Q: What is the target, and what is the starting design?

A: The target is an isochorismatase-like domain-containing protein from Nostocaceae, possibly just one domain of it. The design is a 63-residue minibinder. All structures and outcomes here are computed predictions, not measurements.

Q: The target reads: MSEILLVVDMQNGFMPNKCRHIIPTVIKLIERFLEAGKLVEFTKFINTADSNYVKLIHWSSLIREPETSIIDELQPYIHNIFDKPYYSAFTENFSSFILINQISKIYLCGVETDSCIFKTAIDSFERGIEPVIIEDACFSAGGQQAHDAGIFLLKRNIGKNQIQMSNQILENIS

The starting binder reads: MSELARAIANFDSADSRREAVIYLWRQRKAGHGITKDQIPALNLAMNRGDRAEVERLAAEIAR

Here is the predicted structure of the unmutated complex.
Amino acid sequence: MSEILLVVDMQNGFMPNKCRHIIPTVIKLIERFLEAGKLVEFTKFINTADSNYVKLIHWSSLIREPETSIIDELQPYIHNIFDKPYYSAFTENFSSFILINQISKIYLCGVETDSCIFKTAIDSFERGIEPVIIEDACFSAGGQQAHDAGIFLLKRNIGKNQIQMSNQILENIS
Amino acid sequence: MSELARAIANFDSADSRREAVIYLWRQRKAGHGITKDQIPALNLAMNRGDRAEVERLAAEIAR
């Protein structure tokens, strides 16, 4: 009741081949959380032509379907999606959902370790909501180096014990 | 199975679909003969608005 699995931005435009290895692990986590009666929620990044992603990073992907759609492999598990126009999952709608459901702990998986995952974890931490990063269920389109940098900074900023492997989670979710 | 029948009678809301899915995962955990693949298949049919497929899968699960 007080815990969720948040599946972050696993969308066609964010899932190049180098990121796809996390998919089986994410599905295992989703199924285990659902089997335990826990909430599983999804986020979706939606870019716009006038955003700073376009202006400053020169990145104009994820404005329209099919780039914005969550990957086909996850579609059977979705009942709701929280759209967001920025890195953090903490929009007004998601924040209201967290409050209404009295969520105290968020398990994070998906992409990208060094951006959307990172910012969401920091925001969760600062709001007094325990973030747990499932390291082997996260990755980055920036590759291993970007992923490792994200993990390094997360350990420093939210605590090294908050970085866990999926096997630990799968064993302990009841 | 009255919870499932209730949830799938009107599955156009996210809350109804969530309730159905959680109910079935709970029933599977309790040892009922629901296969792991049946639950995501039902959820996908509900998300697509495919009432015939929802009814077919629900009947299959109820057997």
């Amino acid at each position: 009741m007080s815990e969720i699995l948040l599946v972050v931005d696993m969308q066609n435009g964010f899932m190049p081949n180098k990121c796809r290895h996390i998919i089986p692990t994410v599905i295992k986590l989703i199924e285990r959380f659902l089997e335990a009666g826990k909430l599983v929620e999804f986020t979706k990044f939606i870019n716009t032509a006038d955003s700073n992603y376009v202006k400053l990073i020169h990145w104009s992907s994820l404005i329209r379907e099919p780039e914005t759609s969550i990957i086909d492999e996850l579609q059977p598990y979705i009942h709701n999606i929280f759209d967001k126009p920025y890195y953090s999952a903490f929009t007004e709608n998601f924040s209201s959902f967290i409050l209404i459901n009295q969520i105290s702990k968020i398990y994070l998986c998906g992409v990208e370790t060094d951006s959307c995952i990172f910012k969401t974890a920091i925001d969760s931490f600062e709001r007094g909501i325990e973030p747990v990063i499932i390291e082997d269920a996260c990755f980055s389109a920036g590759g291993q180096q970007a992923h490792d940098a994200g993990i390094f900074l997360l350990k420093r900023n939210i605590g090294k014990n908050q970085i866990q492997m999926s096997n630990q989670i799968l064993e302990n979710i009841s | 199975m009255s919870e499932l029948a209730r949830a799938i009678a009107n599955f156009d809301s996210a809350d109804s679909r969530r309730e159905a899915v959680i109910y079935l995962w709970r029933q599977r955990k309790a040892g009922h003969g629901i296969t792991k693949d049946q639950i995501p298949a039902l959820n996908l049919a509900m998300n697509r608005g495919d009432r015939a497929e929802v009814e077919r899968l629900a009947a299959e699960i109820a057997r």

Where is the site?

A: It spans target residues E31, L34 to E41 and Q75 to N80, a mix of helix, loop and strand.

Q: The first variant is A14P/R18Q, in the binder's second helix. What do the old residues touch?

A: The start has no reliable docked position, so no contacts can be assigned. The variant is a better predicted binder and becomes the running best. Q18 lies against target H79 and hydrogen-bonds to it, while P14 grazes it. That bond may help anchor the helix, though neither change is isolated.

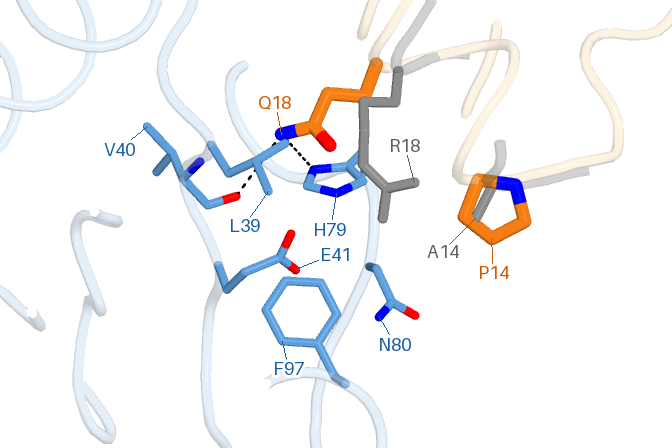
R18Q and A14P near target L39, V40, E41, H79 and N80, with old side chains gray, new ones orange and target residues blue. Here and below, any dashes link polar atoms that lie close in one sampled model; the text counts only contacts that most of the models share.

Q: What about P40F, in the third helix, where proline rests on target P76 and Y77?

A: Predicted binding is greatly improved, and the change stays. F40 meets the same pair, probably covering more of their rings. Binder Q18 also gains target L39 and binder I22 gains target L34 and G37, while binder L44 leaves target Q75 and P76.

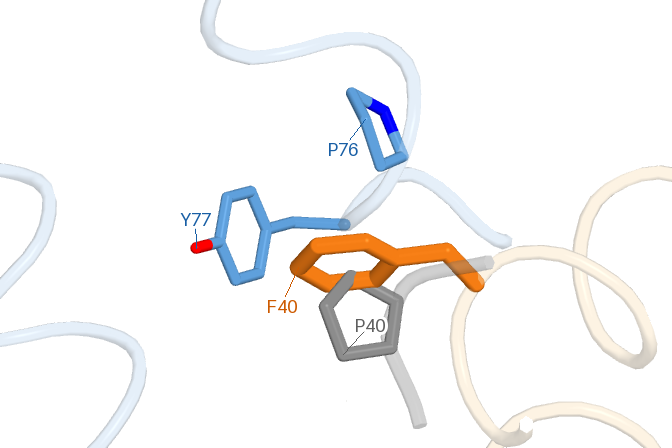
P40F with target P76 and Y77.

Q: Next is Q18N/I22Q. Q18 touches target L39 and hydrogen-bonds to H79 and the V40 backbone, and I22 sits on target L34 and G37.

A: This is a much poorer predicted binder, so it is dropped. N18 touches H79 without either bond, Q22 has no stable partner, and the binder shifts, forming new contacts that do not compensate. Asparagine may be too short, and glutamine too polar for the leucine patch.

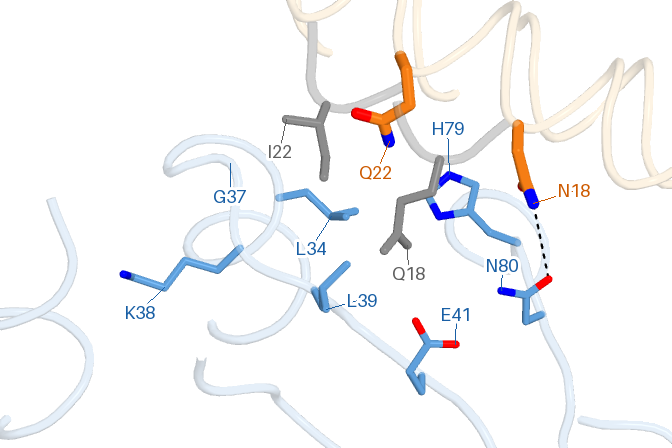
Q18N and I22Q near target L34, G37, L39 and H79.

Q: And V21L/W25F/A62D? V21 brushes target L34, W25 covers target E31, L34, E35 and Y77, and A62 has no lasting contact.

A: Predicted binding improves, making this the running best. F25 keeps tryptophan's partners, L21 brushes target Y77 and H79, and D62 stays clear. The smaller ring may fit more easily, but the contacts do not single out a cause.

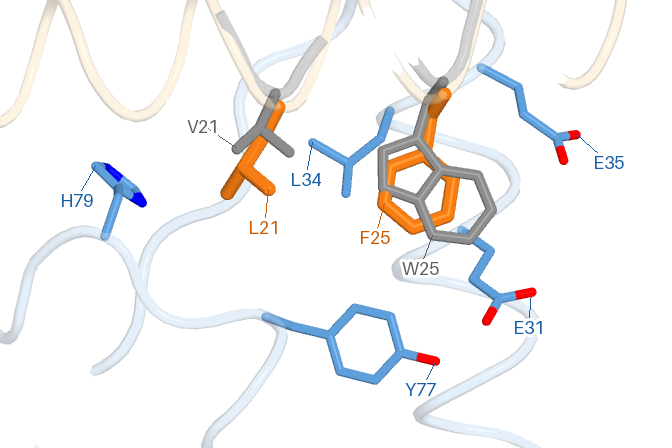
W25F and V21L with target E31, L34, E35, Y77 and H79.

Q: How does L21F/I22K/R26G/F40A fare? L21 skims target Y77 and H79, I22 meets L34 and G37, R26 meets E35, and F40 meets P76 and Y77.

A: Predicted binding is sharply reduced, with no reliable docking, and the variant is discarded. Losing the hydrophobic side chains at 22 and 40 is a plausible cause, and glycine could also loosen the helix.

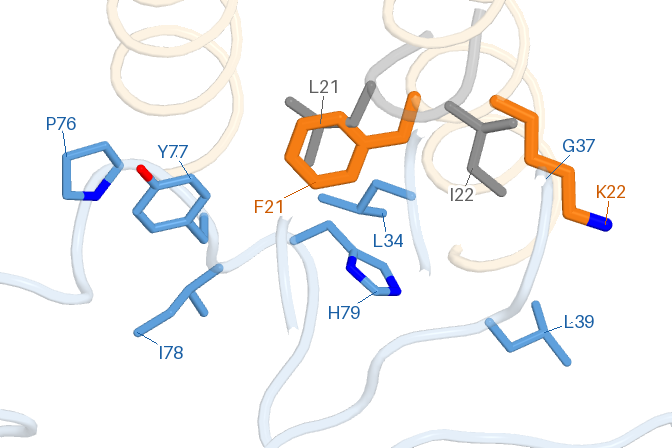
I22K and L21F near target L34, G37, Y77 and H79.

Q: What of K29A/I34V? K29 touches target E35 and lies near the like-charged R32 of the target, while binder I34 is in a loop off the interface.

A: Predicted binding is essentially unchanged, and the running best stands. A29 still touches E35, and V34 touches nothing steadily. Removing the apparent repulsion brings no evident gain.

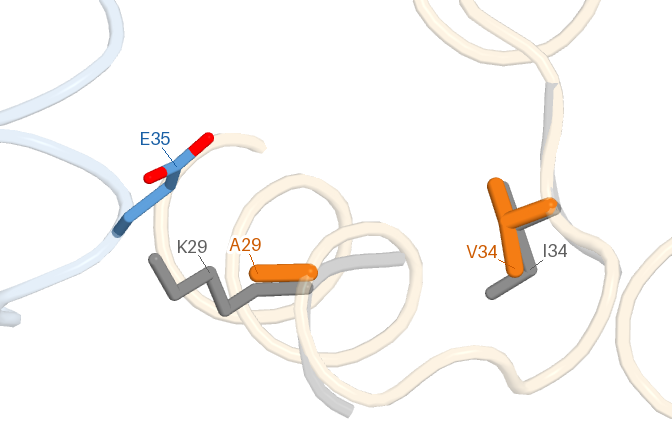
K29A and I34V, with target E35.

Q: Now D15S/R26Q/K29A/L44A. D15 has no stable contact, R26 and K29 lie against target E35, and L44 against target P76.

A: The result is a better predicted binder, and all four changes are carried forward. Q26 still touches E35 and adds a hydrogen bond to its backbone. A29 keeps its contact, while S15 and A44 have none. The new bond is a plausible contributor, though it is not tested alone.

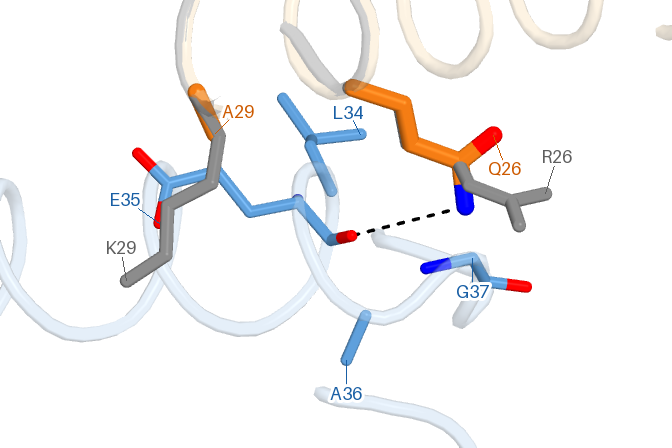
R26Q and K29A near target L34, E35, A36 and G37.

Q: What happens with F25W/F40L? F25 covers target E31, L34, E35 and Y77, and F40 covers P76 and Y77.

A: Predicted binding is reduced substantially, so both phenylalanines stay. W25 and L40 keep the same partners, and binder R17 even gains a hydrogen bond to the target I78 backbone, so the contacts do not explain the loss. Ring size and shape may matter.

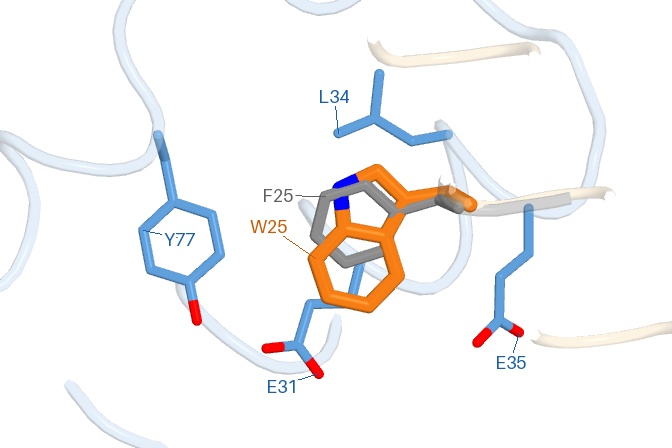
F25W with target E31, L34, E35 and Y77.

Q: And I8V/F11M, in the first helix and the following loop, neither in steady contact with the target?

A: Predicted binding stays about level, and neither is adopted. Both new residues remain off the interface, though binder R17 stops resting on target H79.

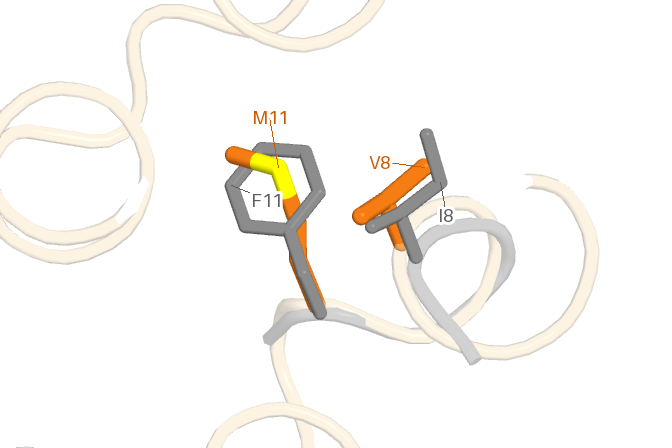
I8V and F11M, with no target residue close enough to draw.

Q: A5Q/E19A alters the first and second helices, where the old residues have no regular target partner. What follows?

A: There is no appreciable change in predicted binding, and the running best holds. Neither replacement finds a partner either.

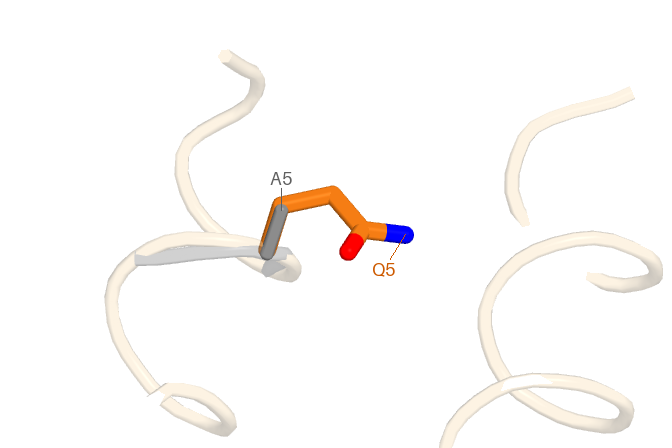
A5Q, with no target residue near enough to show.

Q: What about R17T/I22A? R17 lies on target H79 and hydrogen-bonds to its backbone, while I22 meets target L34 and G37.

A: That makes a far poorer predicted binder, which is set aside. T17 still touches and bonds to H79, but A22 reaches only L34, and binder Q18 loses its H79 bond. The shorter side chains probably seat the helix less snugly.

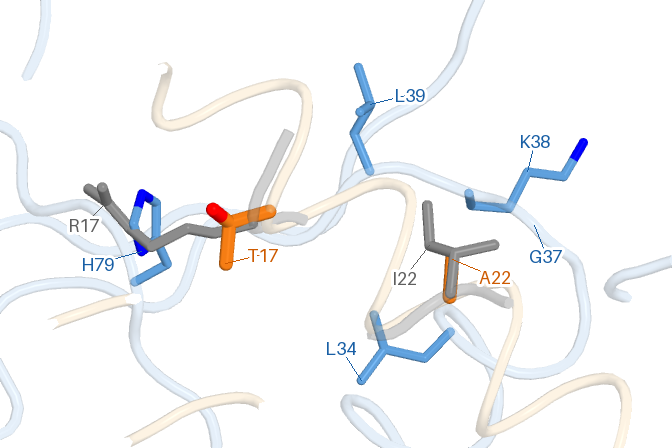
I22A and R17T near target L34, G37, L39 and H79.

Q: Next is Q18N/Q26K/N43L. Q18 touches target L39 and bonds to V40, E41 and H79. Q26 bonds to the target's backbone at E35, and N43 at P76 and I78.

A: Predicted binding is heavily reduced, and none is kept. N18 touches H79, K26 touches E35, and L43 touches Y77 and H79, but all those hydrogen bonds vanish. Binder L21 also replaces I22 against target L34. Mere contact seems a poor substitute for well-placed amides.

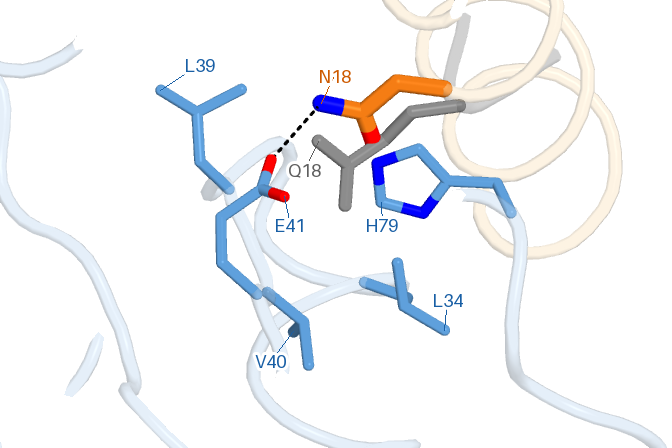
Q18N with target L39, V40, E41 and H79.

Q: And F25V/Q26H/F40L? F25 spans target E31, L34, E35 and Y77, Q26 bonds to E35, and F40 rests on P76 and Y77.

A: A much poorer predicted binder results, with no dependable docked position, and it is dropped. Removing both rings beside target Y77 likely strips much of the hydrophobic interface, though Q26H may contribute.

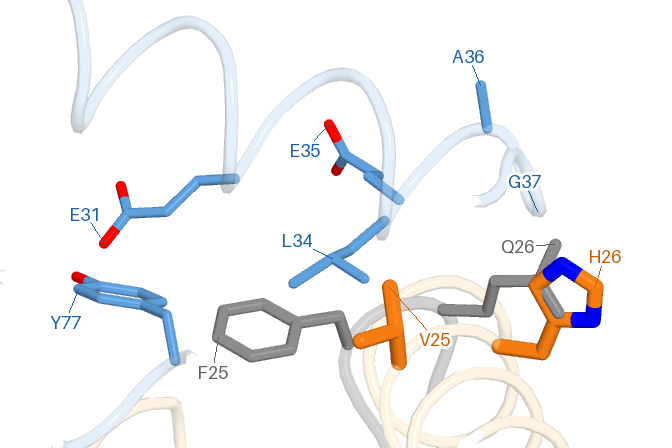
F25V and Q26H near target E31, L34, E35 and Y77.

Q: What does A5Q/F11M do, at two positions off the interface?

A: It leaves predicted binding much the same and is not retained. Neither new residue engages the target, and binder R17 again stops resting on target H79.

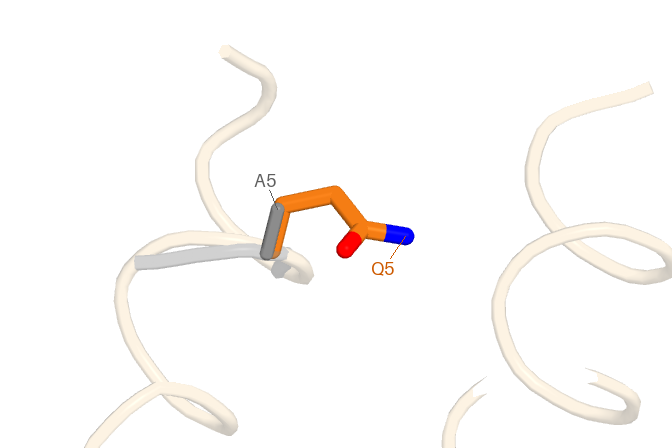
A5Q, with no target residue in drawing range.

Q: And A5Q alone, where alanine makes no stable contact?

A: Predicted binding is again about unchanged, so A5 stays. Glutamine makes no stable contact either.

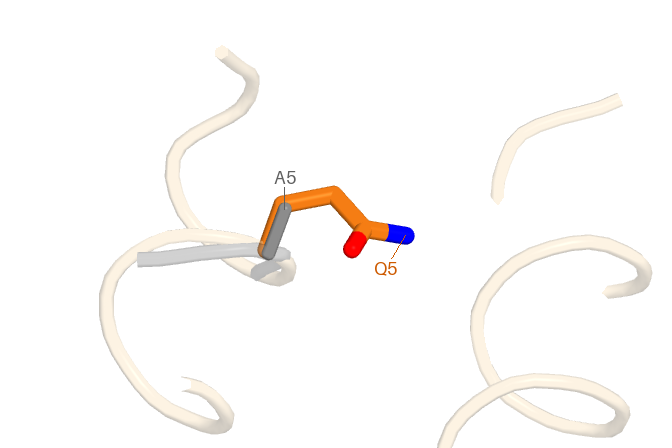
A5Q, with no target residue close enough to appear.

Q: How about F11M/E19A/R63Q, none of which steadily touches the target beforehand?

A: Predicted binding hardly moves, and the running best remains. The replacements stay clear too. Binder R17 stops resting on target H79, as in every F11M variant, at no evident cost.

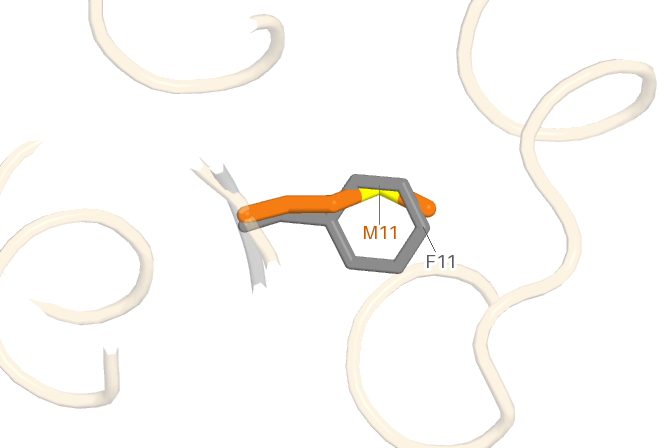
F11M, with no nearby target residue to draw.

Q: Which design is best overall?

A: The one carrying A14P/D15S/R18Q/V21L/W25F/R26Q/K29A/P40F/L44A/A62D. It is a far better predicted binder than the start, with a confidently modelled interface.

Its sequence is: MSELARAIANFDSPSSRQEALIYLFQQRAAGHGITKDQIFALNAAMNRGDRAEVERLAAEIDR

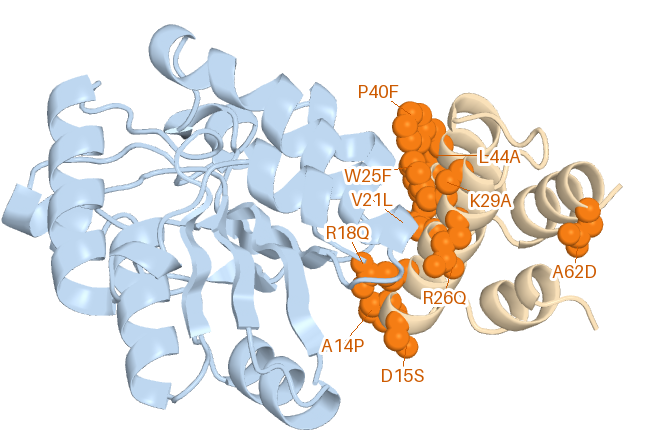
The final complex, with the target pale blue, the binder pale orange and side chains that differ from the start as orange spheres.

Q: What does this target want from a binder?

A: The predictions favor hydrophobic cover bordered by hydrogen bonds. Binder F40 sits on target P76 and Y77, and its large gain is the only one traced to a single change. F25 covers the target's L34 and Y77 patch, and I22 covers L34 and G37.

Around them, the models favor amide side chains. Binder Q18 reaches target V40, E41 and H79, while Q26, N43 and N47 bond to exposed target backbone. Binder R17 bonds to the target H79 backbone, and binder K36 forms a salt bridge with target E31, though K36 and N47 are never varied.

The predictions argue against shortening Q18, making position 22 small or polar, replacing either interface phenylalanine, or losing the amides at 26 and 43, although those losses all come from combined changes. The changes tried at binder positions 5, 8, 11, 19, 34 and 63 make little predicted difference.